# Antibody mutations against a bacterial SRPBCC family protein

The target is a bacterial SRPBCC family protein: MIQRLVTSQVVNKPLDVVWRFFATPKNLNRITPPRMGFNFVSGFDQEMKEGLLIEYKVQILPLITTSWLTEITYMTPLESFVDEQRIGPYRFWYHEHRFHSLGTQTLVSDTITYSLPFGIIGNSPIPSAFVRSQLQSIFSYRHEKVNAIFNDDN

The starting antibody Fv, with heavy (HC) and light (LC) chains each numbered sequentially: VH: EVQLVQSGAEVKKPGASVKVSCKASGYIFTRDPMHWVRQAPGQGLEWIGGIFPNSGLTKYRQKFQGRVTMTADTSTSTVYMELSSLRSEDTAVYYCARKGTNDRFSRDDERGFVWGQGTLVTVSS VL: DVQVTQSPSSLSASVGDRVTITCRSSQSLKLSSGINKLSWYLHKPGKAPQLLIYEASNRASGVPDRFSGSGSGTDFTLTISSLQPEDFATYYCMQDLVFPYTFGQGTKVEIK

Structure prediction before any mutation:
Amino acid sequence: MIQRLVTSQVVNKPLDVVWRFFATPKNLNRITPPRMGFNFVSGFDQEMKEGLLIEYKVQILPLITTSWLTEITYMTPLESFVDEQRIGPYRFWYHEHRFHSLGTQTLVSDTITYSLPFGIIGNSPIPSAFVRSQLQSIFSYRHEKVNAIFNDDN
Amino acid sequence: EVQLVQSGAEVKKPGASVKVSCKASGYIFTRDPMHWVRQAPGQGLEWIGGIFPNSGLTKYRQKFQGRVTMTADTSTSTVYMELSSLRSEDTAVYYCARKGTNDRFSRDDERGFVWGQGTLVTVSS
Amino acid sequence: DVQVTQSPSSLSASVGDRVTITCRSSQSLKLSSGINKLSWYLHKPGKAPQLLIYEASNRASGVPDRFSGSGSGTDFTLTISSLQPEDFATYYCMQDLVFPYTFGQGTKVEIK
């Protein structure tokens, strides 16, 4: 079953500053909850470009780590980029990052289109609701850290 | 592919309100802002404002601030523009417009406006 | 607000003529990536505007080769190399760098 999570955030910095932050793969670590056990393996030291592969490890449950291989599949500088899962816990993962100038501020929008592995116990809504709740928690943390980074003085 | 279909022409009296709809298809509605532009008879094109359907954030040109309200219904992929306290000077063709993007779900990678067909609003007594 | 001014406001020309329209912005429209946020539209009464050029120099799909855009920063030009009967219309430039988006006042191209 295809699901979609949509979130947005106004950031108090101009477009080029905000874009540079999000288009730098290393910065993902700064906005990911510590409980994810996020560890880059490869690809994080390069400038973002179409075709870039980024590998990292994440904890999906206590003491259970999985690999995630992400490809940056589309990129329009200062407008958008897309990351897609090539290897990871989802059946389908398509994450659109969009950026719109509001003058001295930037609107950052995230649209995640995803599906869980077949037979989330016979398409039960409880596992789907749990995963959606975890994604919402991850983006809530991200929202807080992005605010702290860009609203911190100097 | 990308289509913007607007509601039909309207005739209004001064002081009334008008609400024009724009139904979008062929792209992910919440990804891009929808813009409204008008042209009064004998005049040029004038940007009115825009709405980001995801957040509901709106930005209006100052001269319309306080008279215009834009809303979005993500369940129907429809944007509405309501203009109140109508005057004869508000007689115009009103267009919705959206800029293209390039990704897996959209083949329109041109970064200029794609326009709706326009809605004539006539304000007369 | 970013002011965008077109020149001329109108012109008369014959089929086959070369036509040049200029657009000047009160501030640079160039992003740090090098992209210029300026577009050109053709508009005929009773029809929706038609995109001709986006990002200063990119021709939209289906737009004939006789249309070209050039310029950078604050000064931009639309050129029609050989005017055709269907090209008699009003032309607009628009900046989409920052809200409010603004149009030039238009250039009406009339048959001589």

All structures and binding effects described here are computed predictions, not measurements.

1. HC S55N, in CDR-H2, is expected to reduce affinity. HC Ser55 only grazes target Ser8 and Leu107, and with asparagine the complex cannot be modelled reliably. There may be little room beyond a serine, although there are no new contacts to confirm this. The starting design remains the current lead.

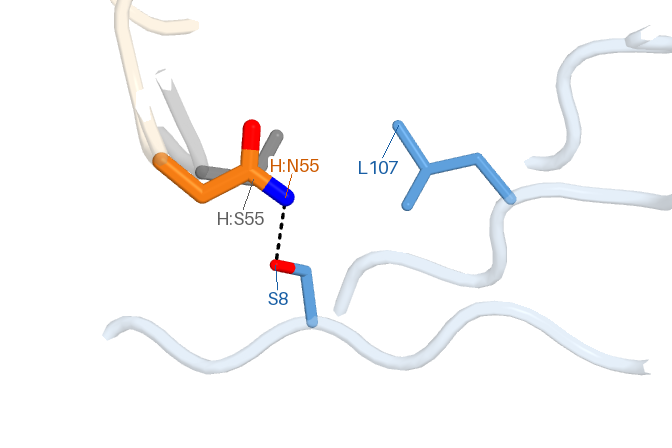
HC S55N beside target Ser8 and Leu107, with the old side chain gray, the new one orange and target residues blue. In every panel, a dashed line is a polar contact in that particular model; the text counts only contacts that most of the models share.

2. HC L57Y, also in CDR-H2, gives a far poorer predicted binder. HC Leu57 rests against target Leu102 and Leu107, a natural match of aliphatic side chains. The tyrosine variant has no dependable binding geometry, perhaps because a rigid ring with a polar tip fits this hydrophobic patch badly.

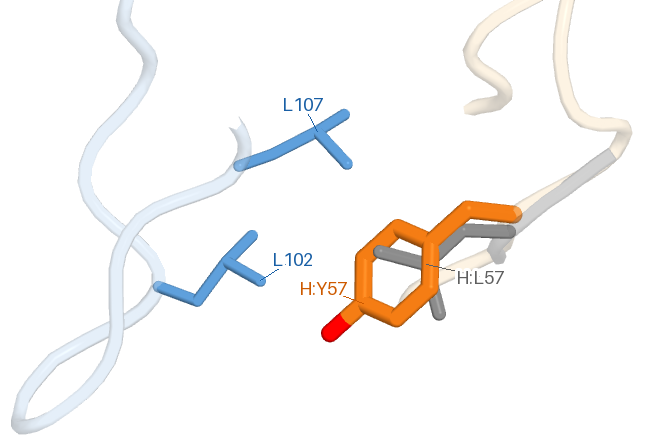
HC L57Y overlaid on the earlier design's pose, with target Leu102 and Leu107.

3. With HC R31N + HC D103G, in CDR-H1 and CDR-H3, predicted binding is improved. HC Arg31 forms a salt bridge with target Glu96 but also brings its positive charge close to target Arg98. Asparagine gives up the bridge, stays against Arg98 and makes a backbone hydrogen bond with target His100. HC Asp103 lies on target Tyr74, near the like charge of Glu96, whereas glycine only brushes this surface. Nearby, HC Thr101 now meets target Glu79, and HC Asn102 gains backbone hydrogen bonds to target Glu79 and Ser80. Relief of charge repulsion is a plausible cause, but neither mutation can be credited alone. Both pass into the current lead.

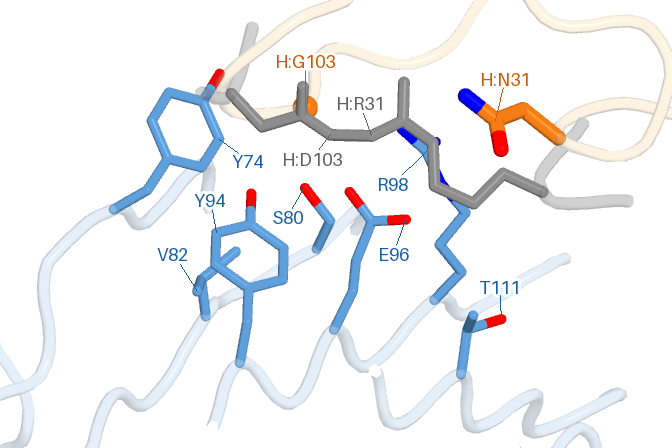
HC R31N + HC D103G among target residues including Tyr74, Ser80, Glu96 and Arg98.

4. HC N102Q, in CDR-H3, leaves predicted binding essentially unchanged. HC Asn102 contacts target Thr76 and makes backbone hydrogen bonds with Glu79 and Ser80, while the longer glutamine only skims the target. Other contacts shift both ways: HC Asn54, for example, gains a hydrogen bond to target Ser109 as HC Lys59 loses one to target Gln105. The changes may cancel out, and the current lead keeps asparagine.

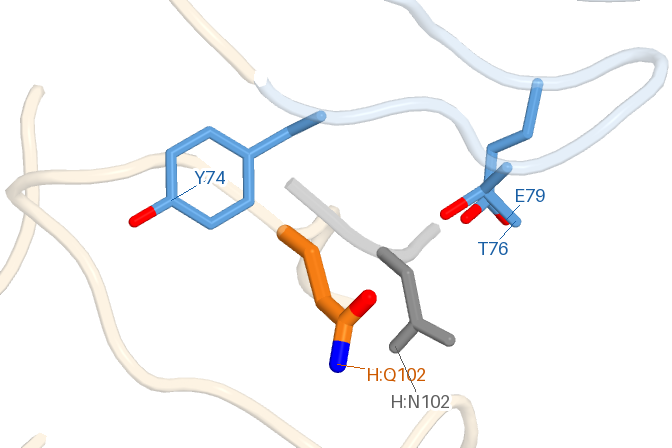
HC N102Q with target Tyr74, Thr76 and Glu79.

5. HC S55M is expected to reduce affinity sharply. Where serine lightly touches target Ser8 and Leu107, methionine presses against Ser8, and elsewhere HC Ser106 loses its hydrogen bond to target Arg98. Closer local contact need not help the whole interface. Since polar and hydrophobic replacements both fare worse, small size is probably what matters at this position.

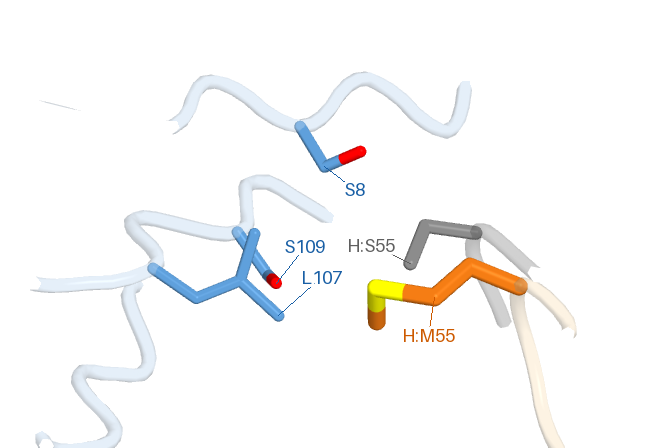
HC S55M with target Ser8, Leu107 and Ser109.

6. After HC N31D, predicted affinity is much lower. HC Asn31 lies against target Arg98 and has a backbone hydrogen bond with target His100, but the aspartate variant cannot be placed with confidence. The two side chains are nearly the same shape, which points to charge. An acid might seem a good partner for Arg98, yet target Glu96 is close by and could repel it.

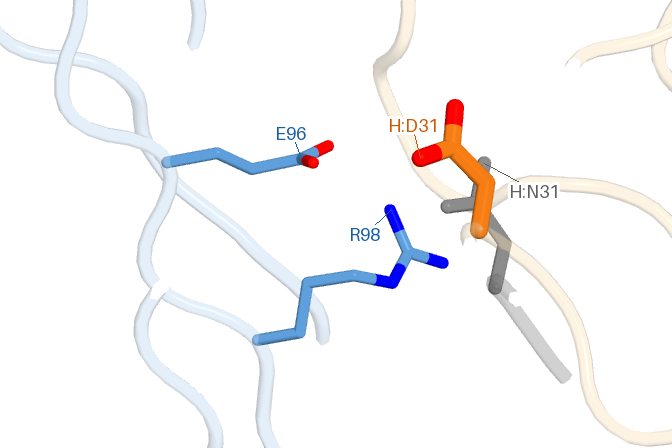
HC N31D with target Glu96 and Arg98.

7. HC N102P yields a better predicted binder. Proline keeps asparagine's contact with target Thr76 and the backbone hydrogen bond to Ser80. It gives up the bond to target Glu79 and instead settles its ring against Glu79 and Tyr74. In CDR-H1, HC Ile28 and Thr30 reach target Arg4 and Val6, and HC Asn31 gains a hydrogen bond to target Thr111. Some contacts go, including the hydrogen bond from HC Thr101 to target Arg98. Proline may stiffen CDR-H3 in a shape that suits the site, as flexible glutamine would not. It joins the current lead.

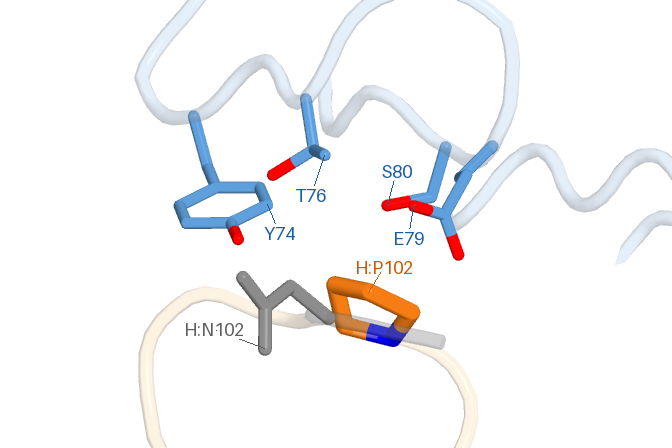
HC N102P with target Tyr74, Thr76, Glu79 and Ser80.

8. With HC N31E, predicted binding is greatly reduced. In the current lead, HC Asn31 hydrogen-bonds to target Arg98 and Thr111. Glutamate keeps a bond to Thr111 and forms a salt bridge with Arg98, but it also puts negative charge near target Glu96. HC Thr30 and Asn54 lose their contacts with target Val6 and Thr7, respectively. Together with round 6, this suggests that an acid here costs more than a salt bridge repays.

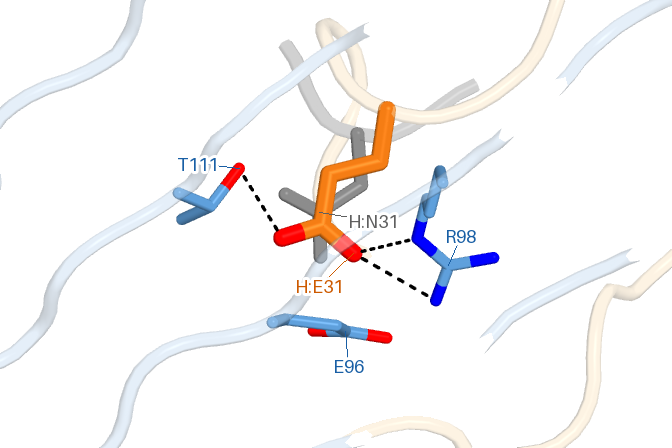
HC N31E with target Glu96, Arg98 and Thr111.

9. HC N54Q + HC L57K, both in CDR-H2, make a much poorer predicted binder. HC Asn54 sits against target Val6 and Thr7 and hydrogen-bonds to the Thr7 backbone, while HC Leu57 leans on target Leu107. No trustworthy model of the variant complex emerges. Glutamine could overshoot the backbone bond, and lysine would bring charge to a hydrophobic surface, but this round cannot separate the two effects.

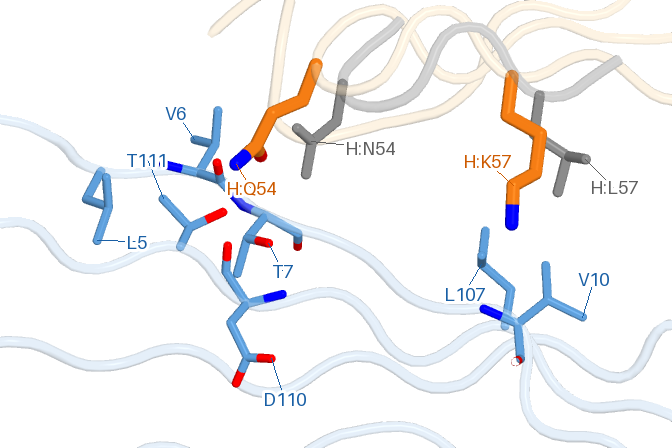
HC N54Q + HC L57K overlaid on the earlier design's pose, with target residues including Val6, Thr7, Val10 and Leu107.

10. LC V98Y, in CDR-L3, lowers predicted affinity substantially. LC Val98 fits against target Ser101 and Leu102, where a strand runs into a loop. Tyrosine contacts target Gly103 instead, so the ring may be too bulky for valine's place. Contacts from HC Thr30 to target Val6 and from HC Asn54 to target Thr7 also disappear. Valine stays.

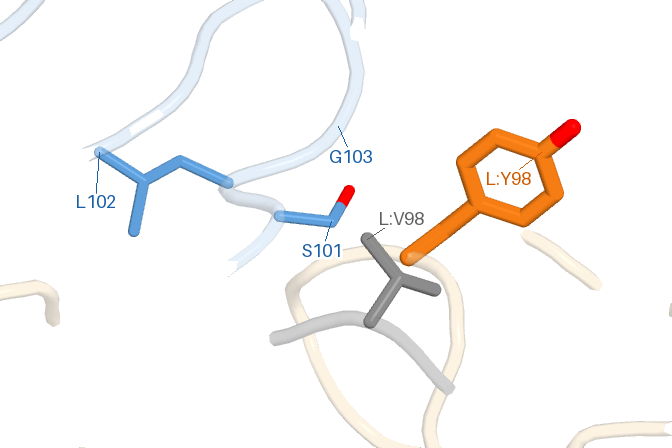
LC V98Y with target Ser101, Leu102 and Gly103.

11. LC F99P, also in CDR-L3, is expected to enhance affinity. Phenylalanine and proline both rest on target Leu102, so that contact does not need an aromatic ring, and HC Asn31 now sits closer against target Thr111. The contacts do not clearly explain the gain, though proline may steady the loop. The same HC Thr30 and Asn54 contacts are lost as in rounds 8 and 10, so their loss alone is unlikely to explain those results. The current lead takes on LC Pro99.

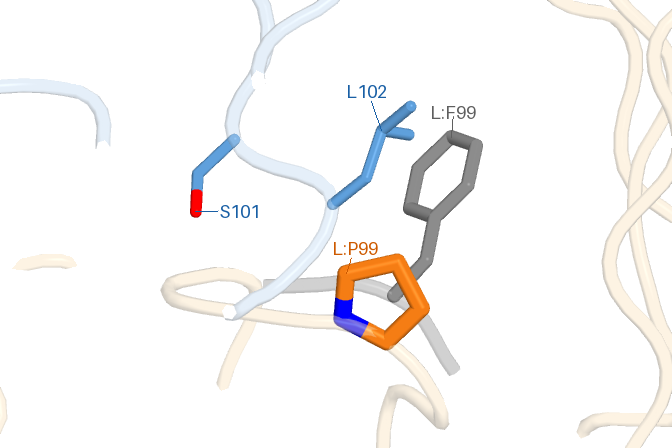
LC F99P with target Ser101 and Leu102.

12. LC V98Y, now next to LC Pro99, again gives a far poorer predicted binder. Valine here only grazes target Ser101, Leu102 and Gly103, and tyrosine once more lies on Gly103. LC Leu97 gains a backbone hydrogen bond to target Ser101, and HC Arg107 meets target Tyr74. However, HC Pro102 leaves target Thr76, and HC Arg111 loses its hydrogen bond to Tyr74. A large penalty with either neighbor suggests that tyrosine itself fits poorly.

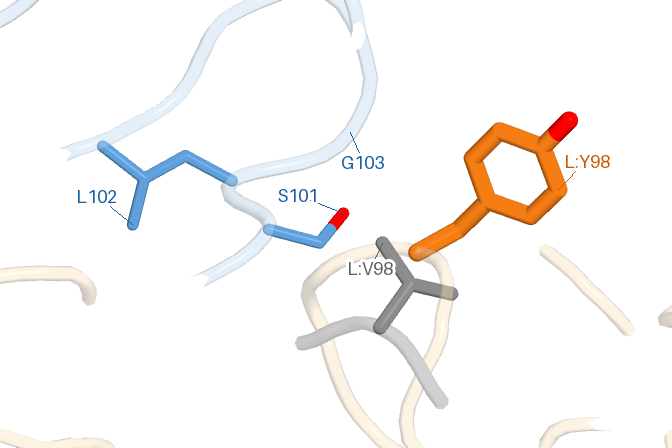
LC V98Y in the LC Pro99 background, with target Ser101, Leu102 and Gly103.

13. For HC P33T + HC F52L, in CDR-H1 and CDR-H2, predicted affinity is far lower. HC Pro33 and Phe52 both lie against target His100, and the phenylalanine also covers target Leu102 and Leu107. The variant's placement is too uncertain to read contacts from. Losing proline's rigidity, the broad aromatic face, or both could undo this cluster.

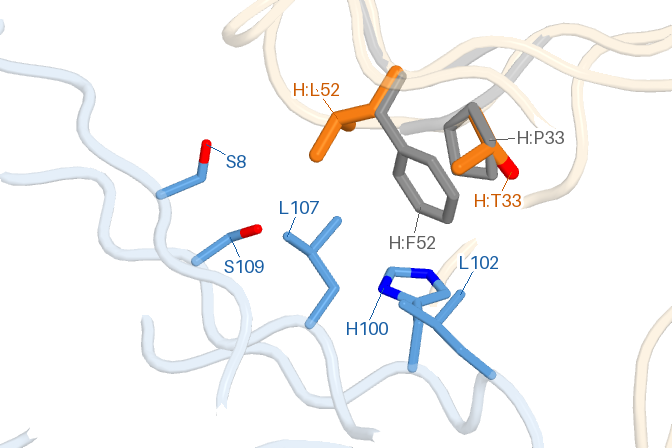
HC P33T + HC F52L overlaid on the earlier design's pose, with target residues including His100, Leu102 and Leu107.

14. HC G103L + LC S32T, in CDR-H3 and CDR-L1, reduce predicted binding. HC Gly103 just brushes target Tyr74 and Ser80, whereas leucine reaches target Val82. LC Ser32 hydrogen-bonds to target Asp16, while threonine loses that bond and only skims target Leu78. Elsewhere, HC Arg104 gains a salt bridge to target Glu50, but HC Asn31 loses its hydrogen bond to target Arg98 and its packing against Thr111. The losses may outweigh the gains, though neither mutation can be blamed alone, and neither is kept.

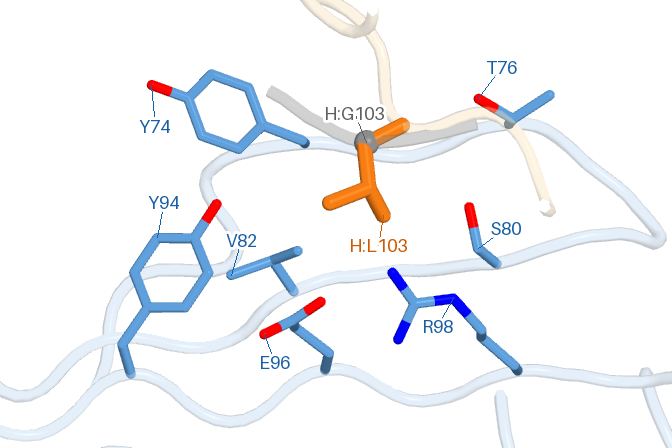
HC G103L among target residues including Tyr74, Ser80 and Val82.

The best design overall comes from round 11 and carries HC R31N + HC N102P + HC D103G + LC F99P. It is a far better predicted binder than the start, and its interface is modelled with confidence.

Final sequence: VH: EVQLVQSGAEVKKPGASVKVSCKASGYIFTNDPMHWVRQAPGQGLEWIGGIFPNSGLTKYRQKFQGRVTMTADTSTSTVYMELSSLRSEDTAVYYCARKGTPGRFSRDDERGFVWGQGTLVTVSS VL: DVQVTQSPSSLSASVGDRVTITCRSSQSLKLSSGINKLSWYLHKPGKAPQLLIYEASNRASGVPDRFSGSGSGTDFTLTISSLQPEDFATYYCMQDLVPPYTFGQGTKVEIK

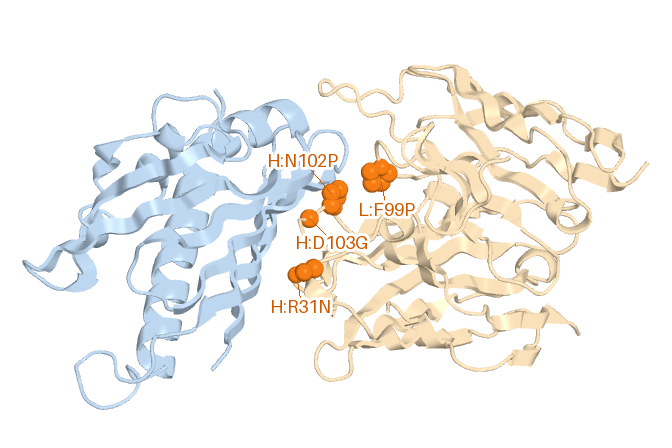
The whole final complex, with the target pale blue, the binder pale orange and side chains that differ from the start as orange spheres.

The predictions favor a binder that covers target His100, Leu102 and Leu107 with well-fitted hydrophobic side chains: HC Pro33, Phe52 and Leu57, together with LC Pro99. Beside the opposite charges of target Glu96 and Arg98, they favor neutral residues, with asparagine at HC 31 supplying hydrogen bonds and glycine at HC 103, although these two are introduced only as a pair. Proline is preferred at HC 102, against target Tyr74, Thr76 and Glu79. The final model also has salt bridges from HC Arg104 to target Glu84 and from LC Lys37 to target Glu79, which no round tests directly.

The predictions argue against an acid at HC 31, larger side chains than serine at HC 55, and tyrosine at HC 57 or LC 98. On the weaker evidence of paired mutations, they also favor leaving HC Pro33, Phe52, Asn54 and Gly103 and LC Ser32 as they are, and keeping lysine out of HC 57.